# Reading an antibody interface on BolA, one substitution at a time

A surface rich in asparagine and serine poses a chemical problem: its polar groups are already well served by water, so a binder must replace those hydrogen bonds while finding some nonpolar surface to bury. The site on the protein BolA, from Pseudomonadota, was of this kind, comprising a helix, a strand and nearby loops.

Target sequence: MNRGPIENKIINSLINSMNVSSLKVLNESFMHNVPKDSESHFKIVIVSNDFKNLSLIQRHKLVYKSLNNIMNNIHALSIQSFSDDEFALNPIILDSPECANKK

Starting antibody Fv: VH: QVQLVQSGAEVKKPGSSVKVSCEASGVNLRNFLFSWVRQAPGQGLEWMGGIILRFDFLNYAQKFQGRVTITADGLTSTVYMELSRLRSEDTAVYFCARRTIRKGSSSRMEIIWGQGTMVTVSA VL: DIQMTQSPSSLSASVGDRVTITCRASQSVYSNLNWYQQKPGKAPSLLIFSASNLSSGVPSRFSGSGSGTDFTLTISSLQPEDFATYYCQQYDTLPYTFGQGTKVEIK

Structure prediction before any mutation:
């Protein structure tokens, strides 16, 4: 598995700044008009009790704060967030529509 | 109290490979960052790479890319580091280290180190 | 890679002295910096995490400060058991990197 440096830094930054129970980071750059092997577009699926009692906007701000050291390297970030309780009730079934169709 | 127990010292010839084990009894391997750090005689510490099973995280320092492989076996609670195409400069003590990932209300970092494994590479 | 430069490389001090060790990063690592103590023939042990937080079981004479690129480890009153080599390590950017170490000798 060839993770690029930006993907690895996203994982590292989130696990060092938040209480992360589950995390998937998807490089979706290939879905966009960008050079091959680009690391510009990401989807993050993150489960954290830090999201408990936070609005969607507050959750996005928390994730962006956690990624402050790399935000200049990312053109687009899609966030799907769950508290631990939310995840227990609605487990992640996560596939990008384009990635899922090609499997 | 969890202890990391590493495999014993090894003497290797140049060009061969070594695989060092690090047994982490009593914990779920998936919940920690396991790092490999080496120290040549009389020298400082050098991070080689790390693995976190829960997050599919696997990263190697560029210096070792292509020669190092870090794996884990959840059934035996053991993490491995294999270094290939050994050179005399790879003579060092190799440490595994287990670091907590932030969880719950606790923000404290805890790190437990293995006792170290001496690998000597000589013709 | 982020270079971590420690100063001094070695020092000698008397029991009771205040000892200060510095660590400079080649770029900001924010507060993602640990300090370790290593005695001869032993594995390192964590002293300070996240720049300023004392690890469990570490005596309060140890403290850390700084953020960004400049960090300091202080031993307020040096004890005989503090004879060791001290390392900083950043974990902000992969690969993680250590400083070259500071050897502390007791006069």
């Amino acid at each position: 598995m060839n993770r690029g440096p930006i993907e690895n830094k996203i994982i590292n930054s989130l696990i060092n700044s938040m209480n992360v129970s589950s995390l998937k980071v998807l490089n979706e750059s290939f879905m966009h008009n960008v050079p091959k092997d680009s690391e510009s577009h990401f989807k993050i699926v993150i489960v954290s009790n830090d999201f408990k009692n936070l609005s969607l906007i507050q959750r996005h701000k928390l994730v962006y704060k956690s990624l402050n050291n790399i935000m200049n390297n990312i053109h687009a970030l899609s966030i799907q967030s769950f508290s631990d309780d939310e995840f227990a009730l609605n487990p992640i079934i996560l596939d990008s529509p384009e990635c899922a169709n090609k499997k | 109290q969890v202890q990391l127990v590493q495999s014993g010292a090894e003497v290797k010839k140049p060009g061969s490979s070594v695989k060092v084990s690090c047994e982490a009894s009593g914990v779920n391997l998936r919940n920690f960052l396991f790092s490999w750090v080496r120290q040549a005689p009389g020298q400082g510490l050098e991070w080689m790479g790390g693995i976190i099973l829960r997050f599919d995280f696997l990263n190697y320092a560029q210096k070792f890319q292509g020669r190092v492989t870090i794996t884990a076996d959840g059934l035996t609670s053991t993490v491995y580091m294999e270094l290939s195409r050994l050179r005399s400069e790879d003579t060092a003590v190799y440490f595994c280290a287990r670091r907590t990932i932030r969880k719950g209300s606790s923000s404290r970092m805890e790190i437990i180190w293995g006792q170290g494994t001496m690998v000597t590479v000589s013709a | 890679d982020i270079q971590m430069t420690q100063s001094p490389s070695s020092l000698s001090a008397s029991v009771g002295d205040r000892v200060t060790i510095t660590c400079r990063a080649s770029q900001s690592v924010y507060s993602n910096l640990n300090w370790y103590q290593q005695k001869p023939g032993k594995a390192p042990s964590l002293l300070i995490f996240s720049a300023s937080n004392l690890s469990s079981g570490v005596p309060s004479r140890f403290s850390g400060s700084g953020s960004g690129t400049d960090f300091t480890l202080t031993i307020s009153s040096l004890q005989p058991e503090d004879f060791a080599t001290y390392y900083c390590q950043q974990y902000d950017t992969l690969p993680y990197t250590f400083g070259q170490g500071t050897k502390v000798e007791i006069k």

All structures and outcomes here were computed, and none was tested experimentally. Antibody residues are marked VH or VL and numbered sequentially along each chain; unmarked residues belong to BolA. Each mutant was compared with the baseline, the best design up to that point.

## VL aspartate 92 to asparagine

Predicted binding was unchanged by this CDR-L3 substitution. The aspartate had hydrogen-bonded to Asn69 and, through its backbone, to Asn12. Asparagine reached both through its backbone, suggesting that the charge mattered little in this pose. The baseline kept aspartate.

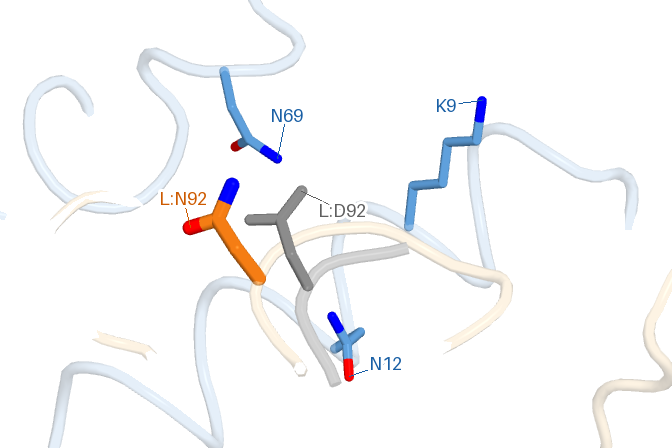
VL aspartate 92 to asparagine near Lys9, Asn12 and Asn69, with the old side chain gray, the new one orange and target residues blue. Throughout, dashed lines are the polar contacts of just the one model drawn; the text counts only contacts that most of the models share.

## VL tyrosine 91 to phenylalanine

Removing this CDR-L3 hydroxyl made no difference to predicted binding. Phenylalanine still lay against Asn16 and kept the backbone hydrogen bond to Asn12, though not the one to Asn16. The hydroxyl appeared dispensable, but the baseline stood.

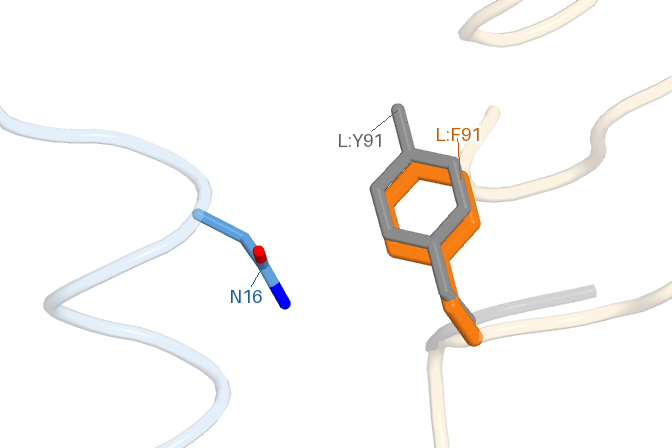
VL tyrosine 91 to phenylalanine beside Asn16.

## VH arginine 102 to tyrosine

The calculation favored this CDR-H3 mutant, which became the baseline. Arginine had rested on Ser17, Met18 and Asn19; tyrosine covered Asn16, Ser17 and Met18, where the helix ends. A flat ring may have fitted there better than a flexible, charged chain. Elsewhere, VL Thr93 gained a hydrogen bond to Lys9, while VH Arg54 and VL Tyr91 lost theirs to Ser21 and Asn16, respectively.

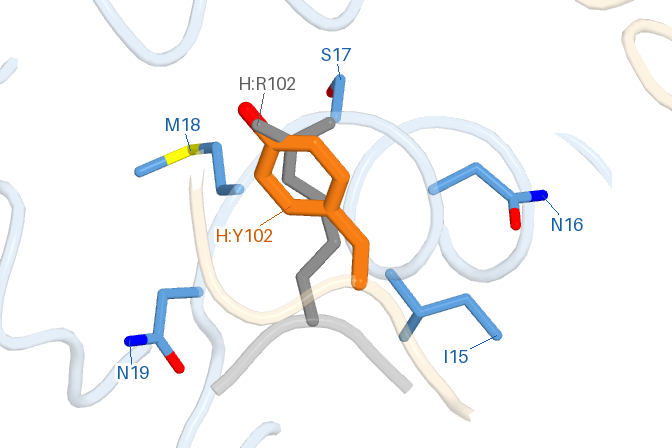
VH arginine 102 to tyrosine beside Asn16, Ser17, Met18 and Asn19.

## VH isoleucine 101 to valine

Shortening this CDR-H3 side chain reduced predicted binding. Isoleucine had only grazed Ile15, and valine grazed Ile15 and Val20. Hydrogen bonds elsewhere were both gained and lost, leaving no clear explanation.

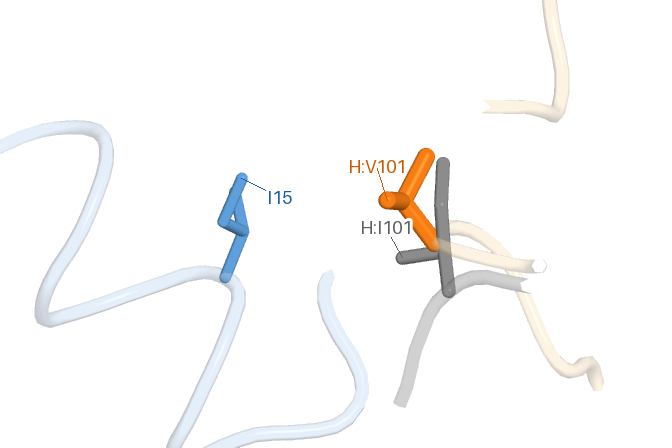
VH isoleucine 101 to valine near Ile15.

## VH arginine 54 to glutamine

Predicted binding held steady with this CDR-H2 substitution. Arginine had made only glancing contact with Val20 and Ser21, whereas glutamine hydrogen-bonded to the Ser21 backbone. The new bond brought no evident advantage, and arginine stayed.

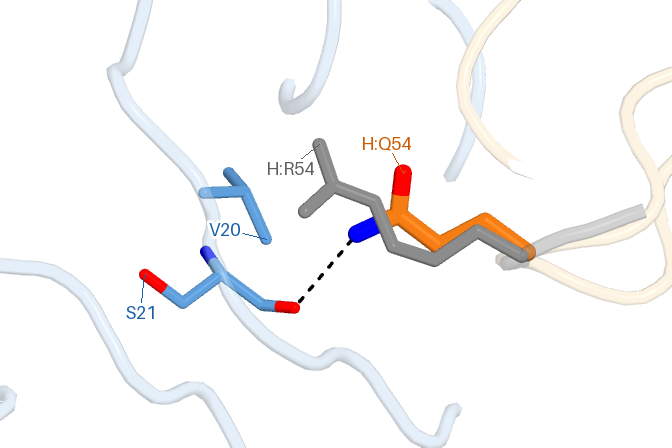
VH arginine 54 to glutamine near Val20 and Ser21.

## VH tyrosine 102 to tryptophan

The larger ring was disfavored by the calculation. Tryptophan lay against Val20 and Ser21, leaving tyrosine's patch on Asn16, Ser17 and Met18, and neighboring VH Lys103 lost its backbone hydrogen bond to Asn19. Aromatic character alone was apparently insufficient.

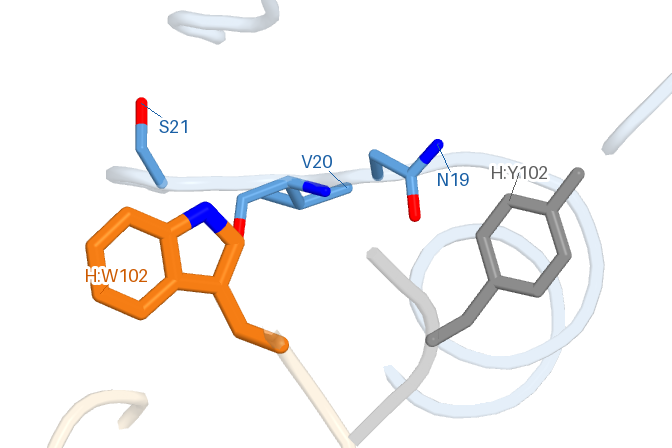
VH tyrosine 102 to tryptophan near Asn19, Val20 and Ser21, with the old binder overlaid on the new pose.

## VH lysine 103 to threonine

Predicted binding fell with this CDR-H3 mutant. Lysine had hydrogen-bonded to Asn19 through its backbone, while threonine made no lasting contact. A side chain can influence a backbone interaction, and threonine's branching may have altered the loop's shape.

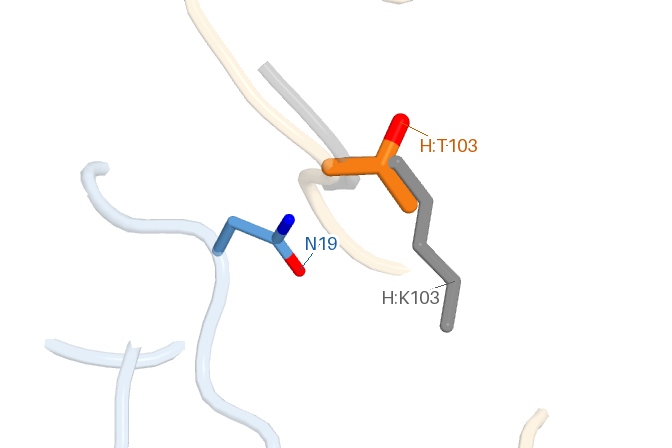
VH lysine 103 to threonine near Asn19.

## VL tyrosine 96 to leucine

The calculation disfavored leucine at this CDR-L3 position. Tyrosine had both pressed against Asn12 and hydrogen-bonded to it. Leucine, shorter and without a polar group, maintained neither interaction, which probably accounted for the decline.

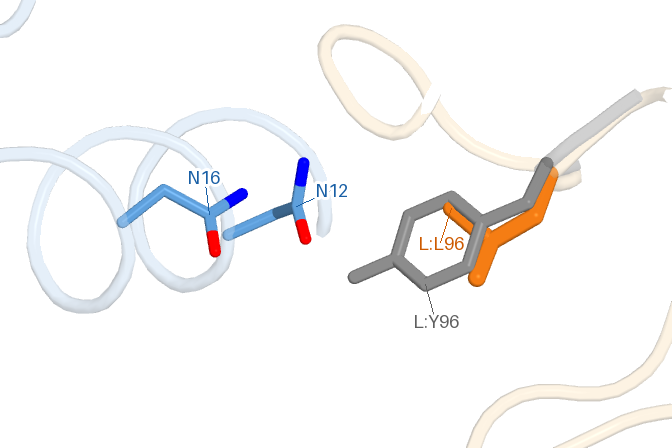
VL tyrosine 96 to leucine near Asn12 and Asn16.

## VH leucine 58 to glycine

Removing this CDR-H2 side chain left predicted binding unchanged. Leucine had merely brushed Asn8, and glycine made no stable contact, so the position seemed peripheral. The baseline retained leucine.

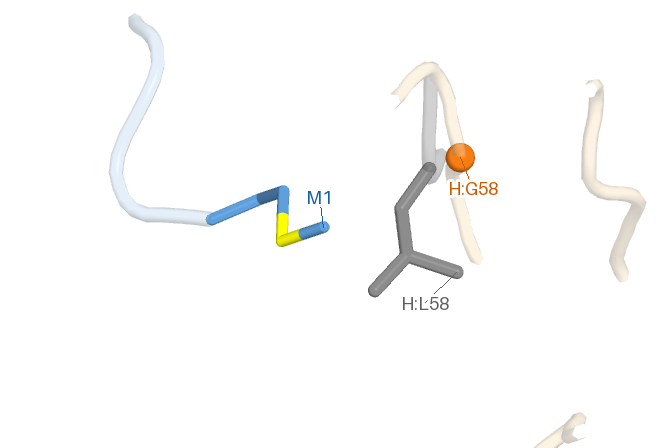
VH leucine 58 to glycine near Met1.

## VH arginine 99 to serine

This CDR-H3 substitution reduced predicted binding. Arginine had hydrogen-bonded to Asn16, whereas serine had no persistent contact with BolA. Serine can also donate a hydrogen bond, but was presumably too short to reach.

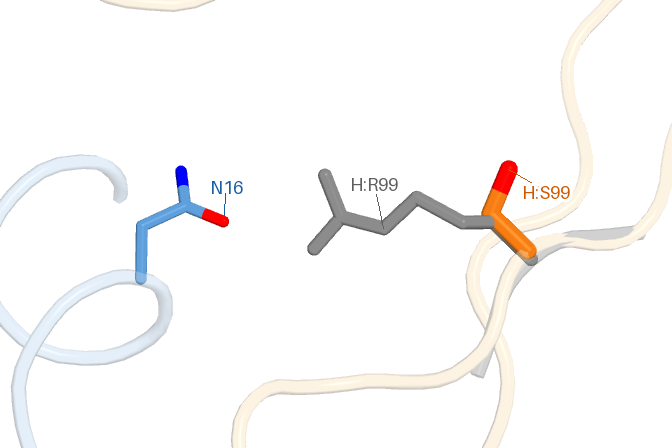
VH arginine 99 to serine near Asn16.

## VH isoleucine 52 to tyrosine

This CDR-H2 mutant was disfavored by the calculation. Tyrosine settled against Ile15, which isoleucine had only skimmed, and new hydrogen bonds appeared elsewhere. However, VH Phe57 lost Ile11, and VH Tyr102 lost Asn16 and Ser17. The added bulk may have displaced more valuable packing.

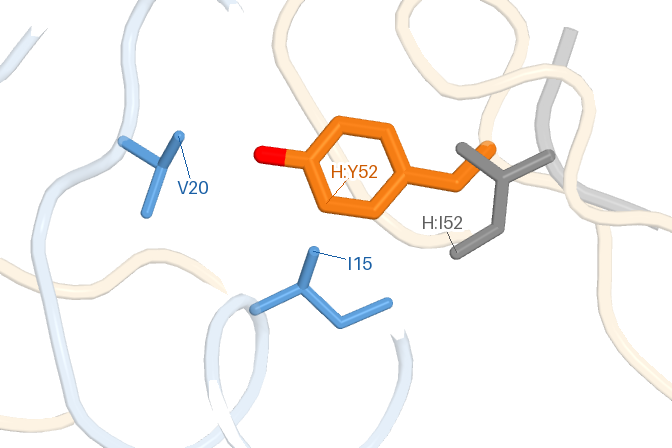
VH isoleucine 52 to tyrosine near Ile15 and Val20.

## VH arginine 99 to asparagine

With asparagine here, predicted binding was reduced. Arginine's hydrogen bond to Asn16 gave way to a faint contact, and VH Tyr102 shifted from its usual patch to Asn19. Together with the serine mutant, this suggested that the position needed a long donor.

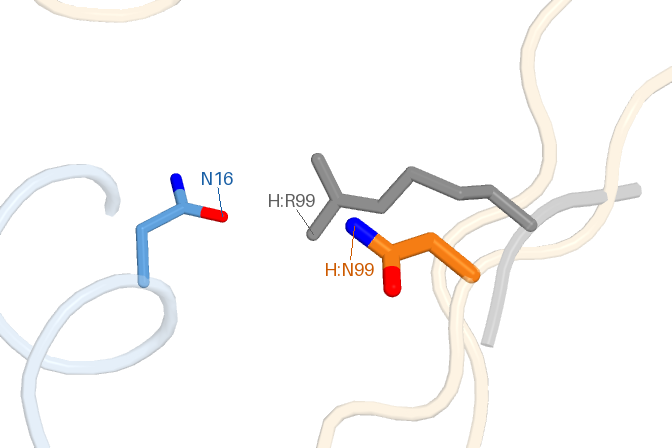
VH arginine 99 to asparagine near Asn16.

## VH tyrosine 102 to threonine

The calculation disfavored the smaller side chain. Threonine gave up the packing on Asn16, Ser17 and Met18 and only brushed Asn19 and Val20. A hydroxyl without the ring apparently could not cover the helix end, and hydrogen bonds gained elsewhere did not compensate.

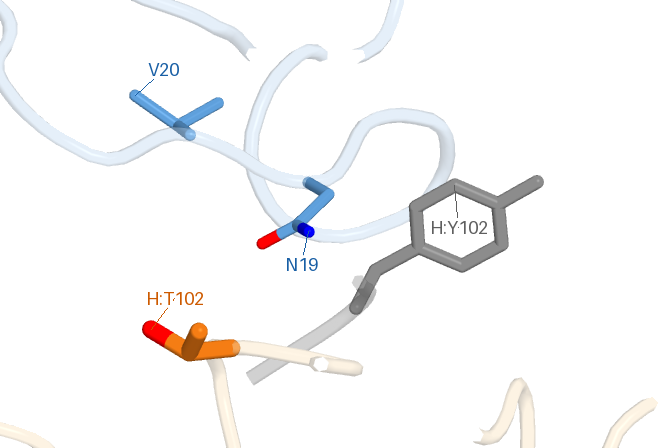
VH tyrosine 102 to threonine near Asn19 and Val20, with the old binder overlaid on the new pose.

## VH aspartate 56 to glutamate

Lengthening this CDR-H2 acid had no appreciable effect on predicted binding. Both residues hydrogen-bonded to Arg3 through their backbone, which plausibly made side-chain length unimportant in this pose. Aspartate remained in the baseline.

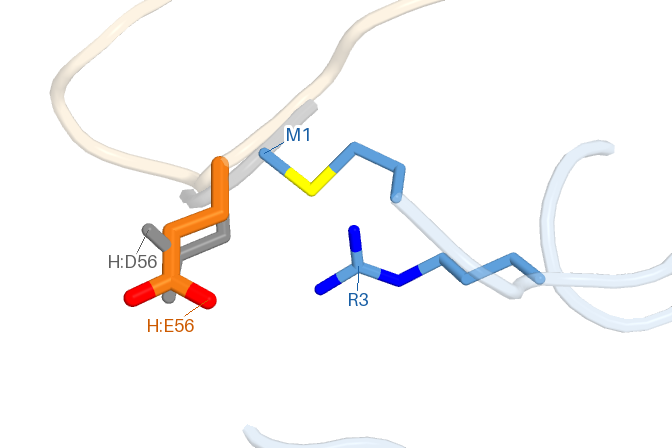
VH aspartate 56 to glutamate near Met1 and Arg3.

## VL tyrosine 96 to serine

Predicted binding was reduced in this mutant. Serine kept a hydroxyl but lost both the packing and the hydrogen bond with Asn12. Since leucine had lost them too, tyrosine's value probably lay in combining reach, a broad surface and a polar tip.

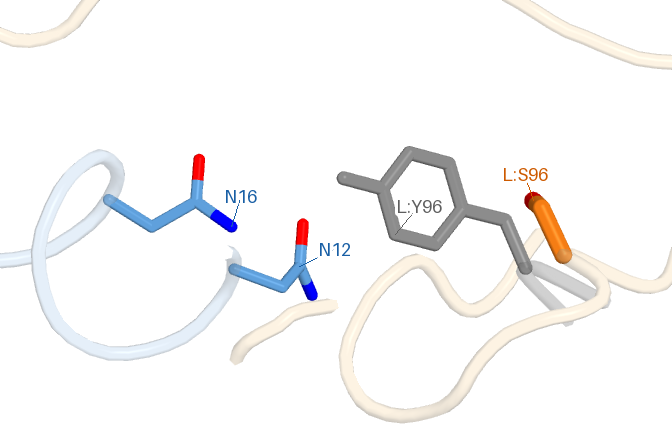
VL tyrosine 96 to serine near Asn12 and Asn16.

## VH phenylalanine 55 to arginine

Predicted binding improved, and this CDR-H2 mutant became the baseline. Phenylalanine had lain against Ile15, Val20 and Leu23. Arginine kept those contacts, added Ser21 and hydrogen-bonded to the Val20 backbone. Its hydrocarbon stem could plausibly serve the nonpolar patch while its tip satisfied a carbonyl.

The neighbors changed too: VH Arg54 formed a backbone-to-backbone hydrogen bond with Leu23 on the strand, and VH Asp56 gained packing and a salt bridge with Arg3. VL Asp92 lost its hydrogen bond to Asn69.

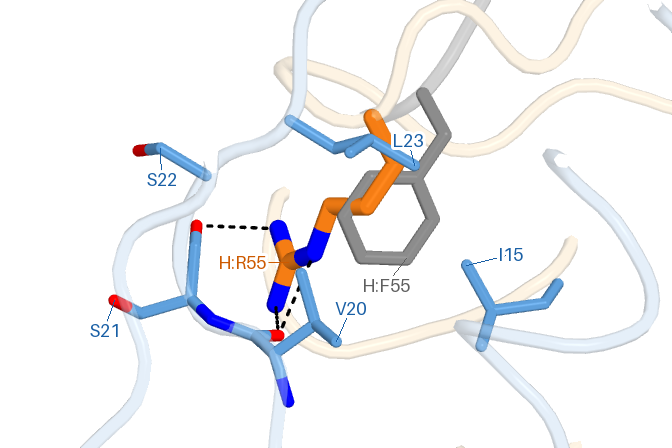
VH phenylalanine 55 to arginine beside Ile15, Val20, Ser21 and Leu23.

## VL aspartate 92 to glutamine

This mutant was strongly disfavored by the calculation. In the current baseline, aspartate formed a salt bridge with Lys9 and backbone hydrogen bonds to Lys9 and Asn12. Glutamine kept only the Asn12 bond, and VL Thr93 also lost Lys9. Neutral asparagine had been tolerated in the starting design, which lacked that salt bridge, so the charge may have mattered only once paired. Glutamine's extra length could also have contributed.

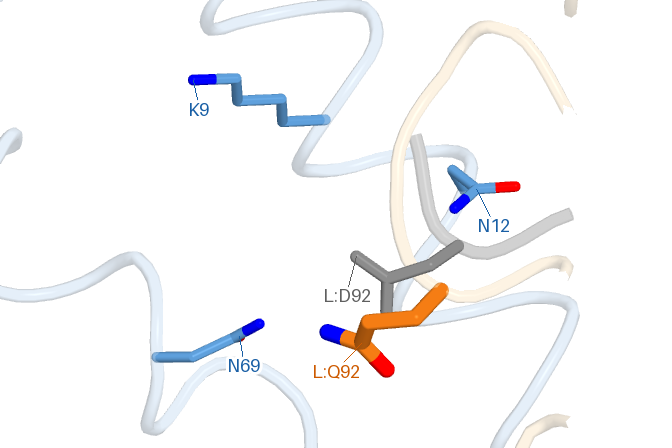
VL aspartate 92 to glutamine near Lys9, Asn12 and Asn69.

## VH tyrosine 102 to arginine

Restoring the original residue greatly reduced predicted binding. Of tyrosine's contacts with Asn16, Ser17 and Met18, arginine kept only Ser17, and VH Asp56 lost a salt bridge with Lys24. Tyrosine was thus preferred with either phenylalanine or arginine at VH position 55.

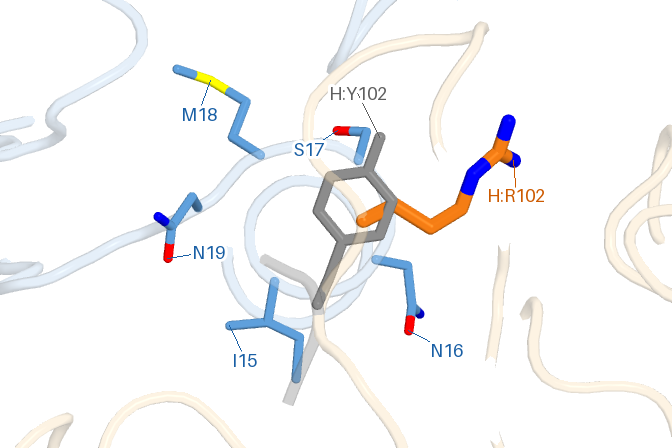
VH tyrosine 102 to arginine beside Asn16, Ser17 and Met18.

## The resulting design and what BolA asked of it

The best design carried VH arginine 102 to tyrosine and VH phenylalanine 55 to arginine. Its predicted binding was greatly improved over the start, and its interface was modelled with confidence.

Final sequence: VH: QVQLVQSGAEVKKPGSSVKVSCEASGVNLRNFLFSWVRQAPGQGLEWMGGIILRRDFLNYAQKFQGRVTITADGLTSTVYMELSRLRSEDTAVYFCARRTIYKGSSSRMEIIWGQGTMVTVSA VL: DIQMTQSPSSLSASVGDRVTITCRASQSVYSNLNWYQQKPGKAPSLLIFSASNLSSGVPSRFSGSGSGTDFTLTISSLQPEDFATYYCQQYDTLPYTFGQGTKVEIK

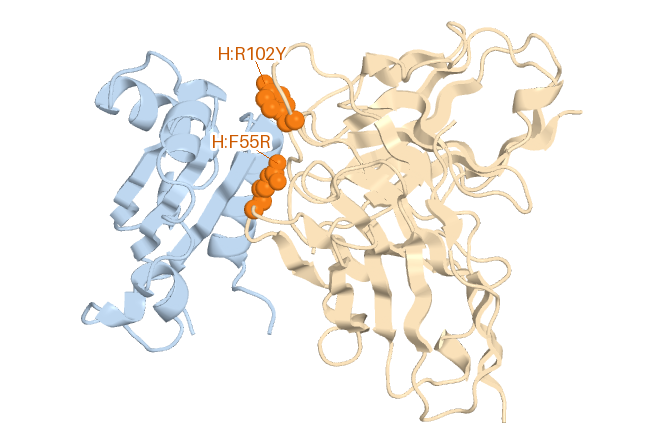
The whole final complex, with BolA pale blue, the antibody pale orange and the side chains that differ from the start as orange spheres.

Along the helix, the predictions favored side chains with reach: VL Tyr96 to cover and hydrogen-bond to Asn12, VH Arg99 to donate to Asn16, and VH Tyr102 to lie over Asn16, Ser17 and Met18. An aromatic ring at VL position 91 also covered Asn16, with or without a hydroxyl.

At the nonpolar patch of Ile15, Val20 and Leu23, they favored VH Arg55, which combined packing with a hydrogen bond to the target backbone. Acids complemented the basic residues, with VL Asp92 facing Lys9 and VH Asp56 facing Arg3 and Lys24, although the latter's charge was never removed to test it.

The calculation disfavored shorter residues at VH positions 99 and 101 and VL position 96, tyrosine's bulk at VH 52, threonine at VH 103, glutamine at VL 92, and every alternative tried to VH Tyr102. Extra hydrogen bonds elsewhere did not offset the loss of the central helix contacts.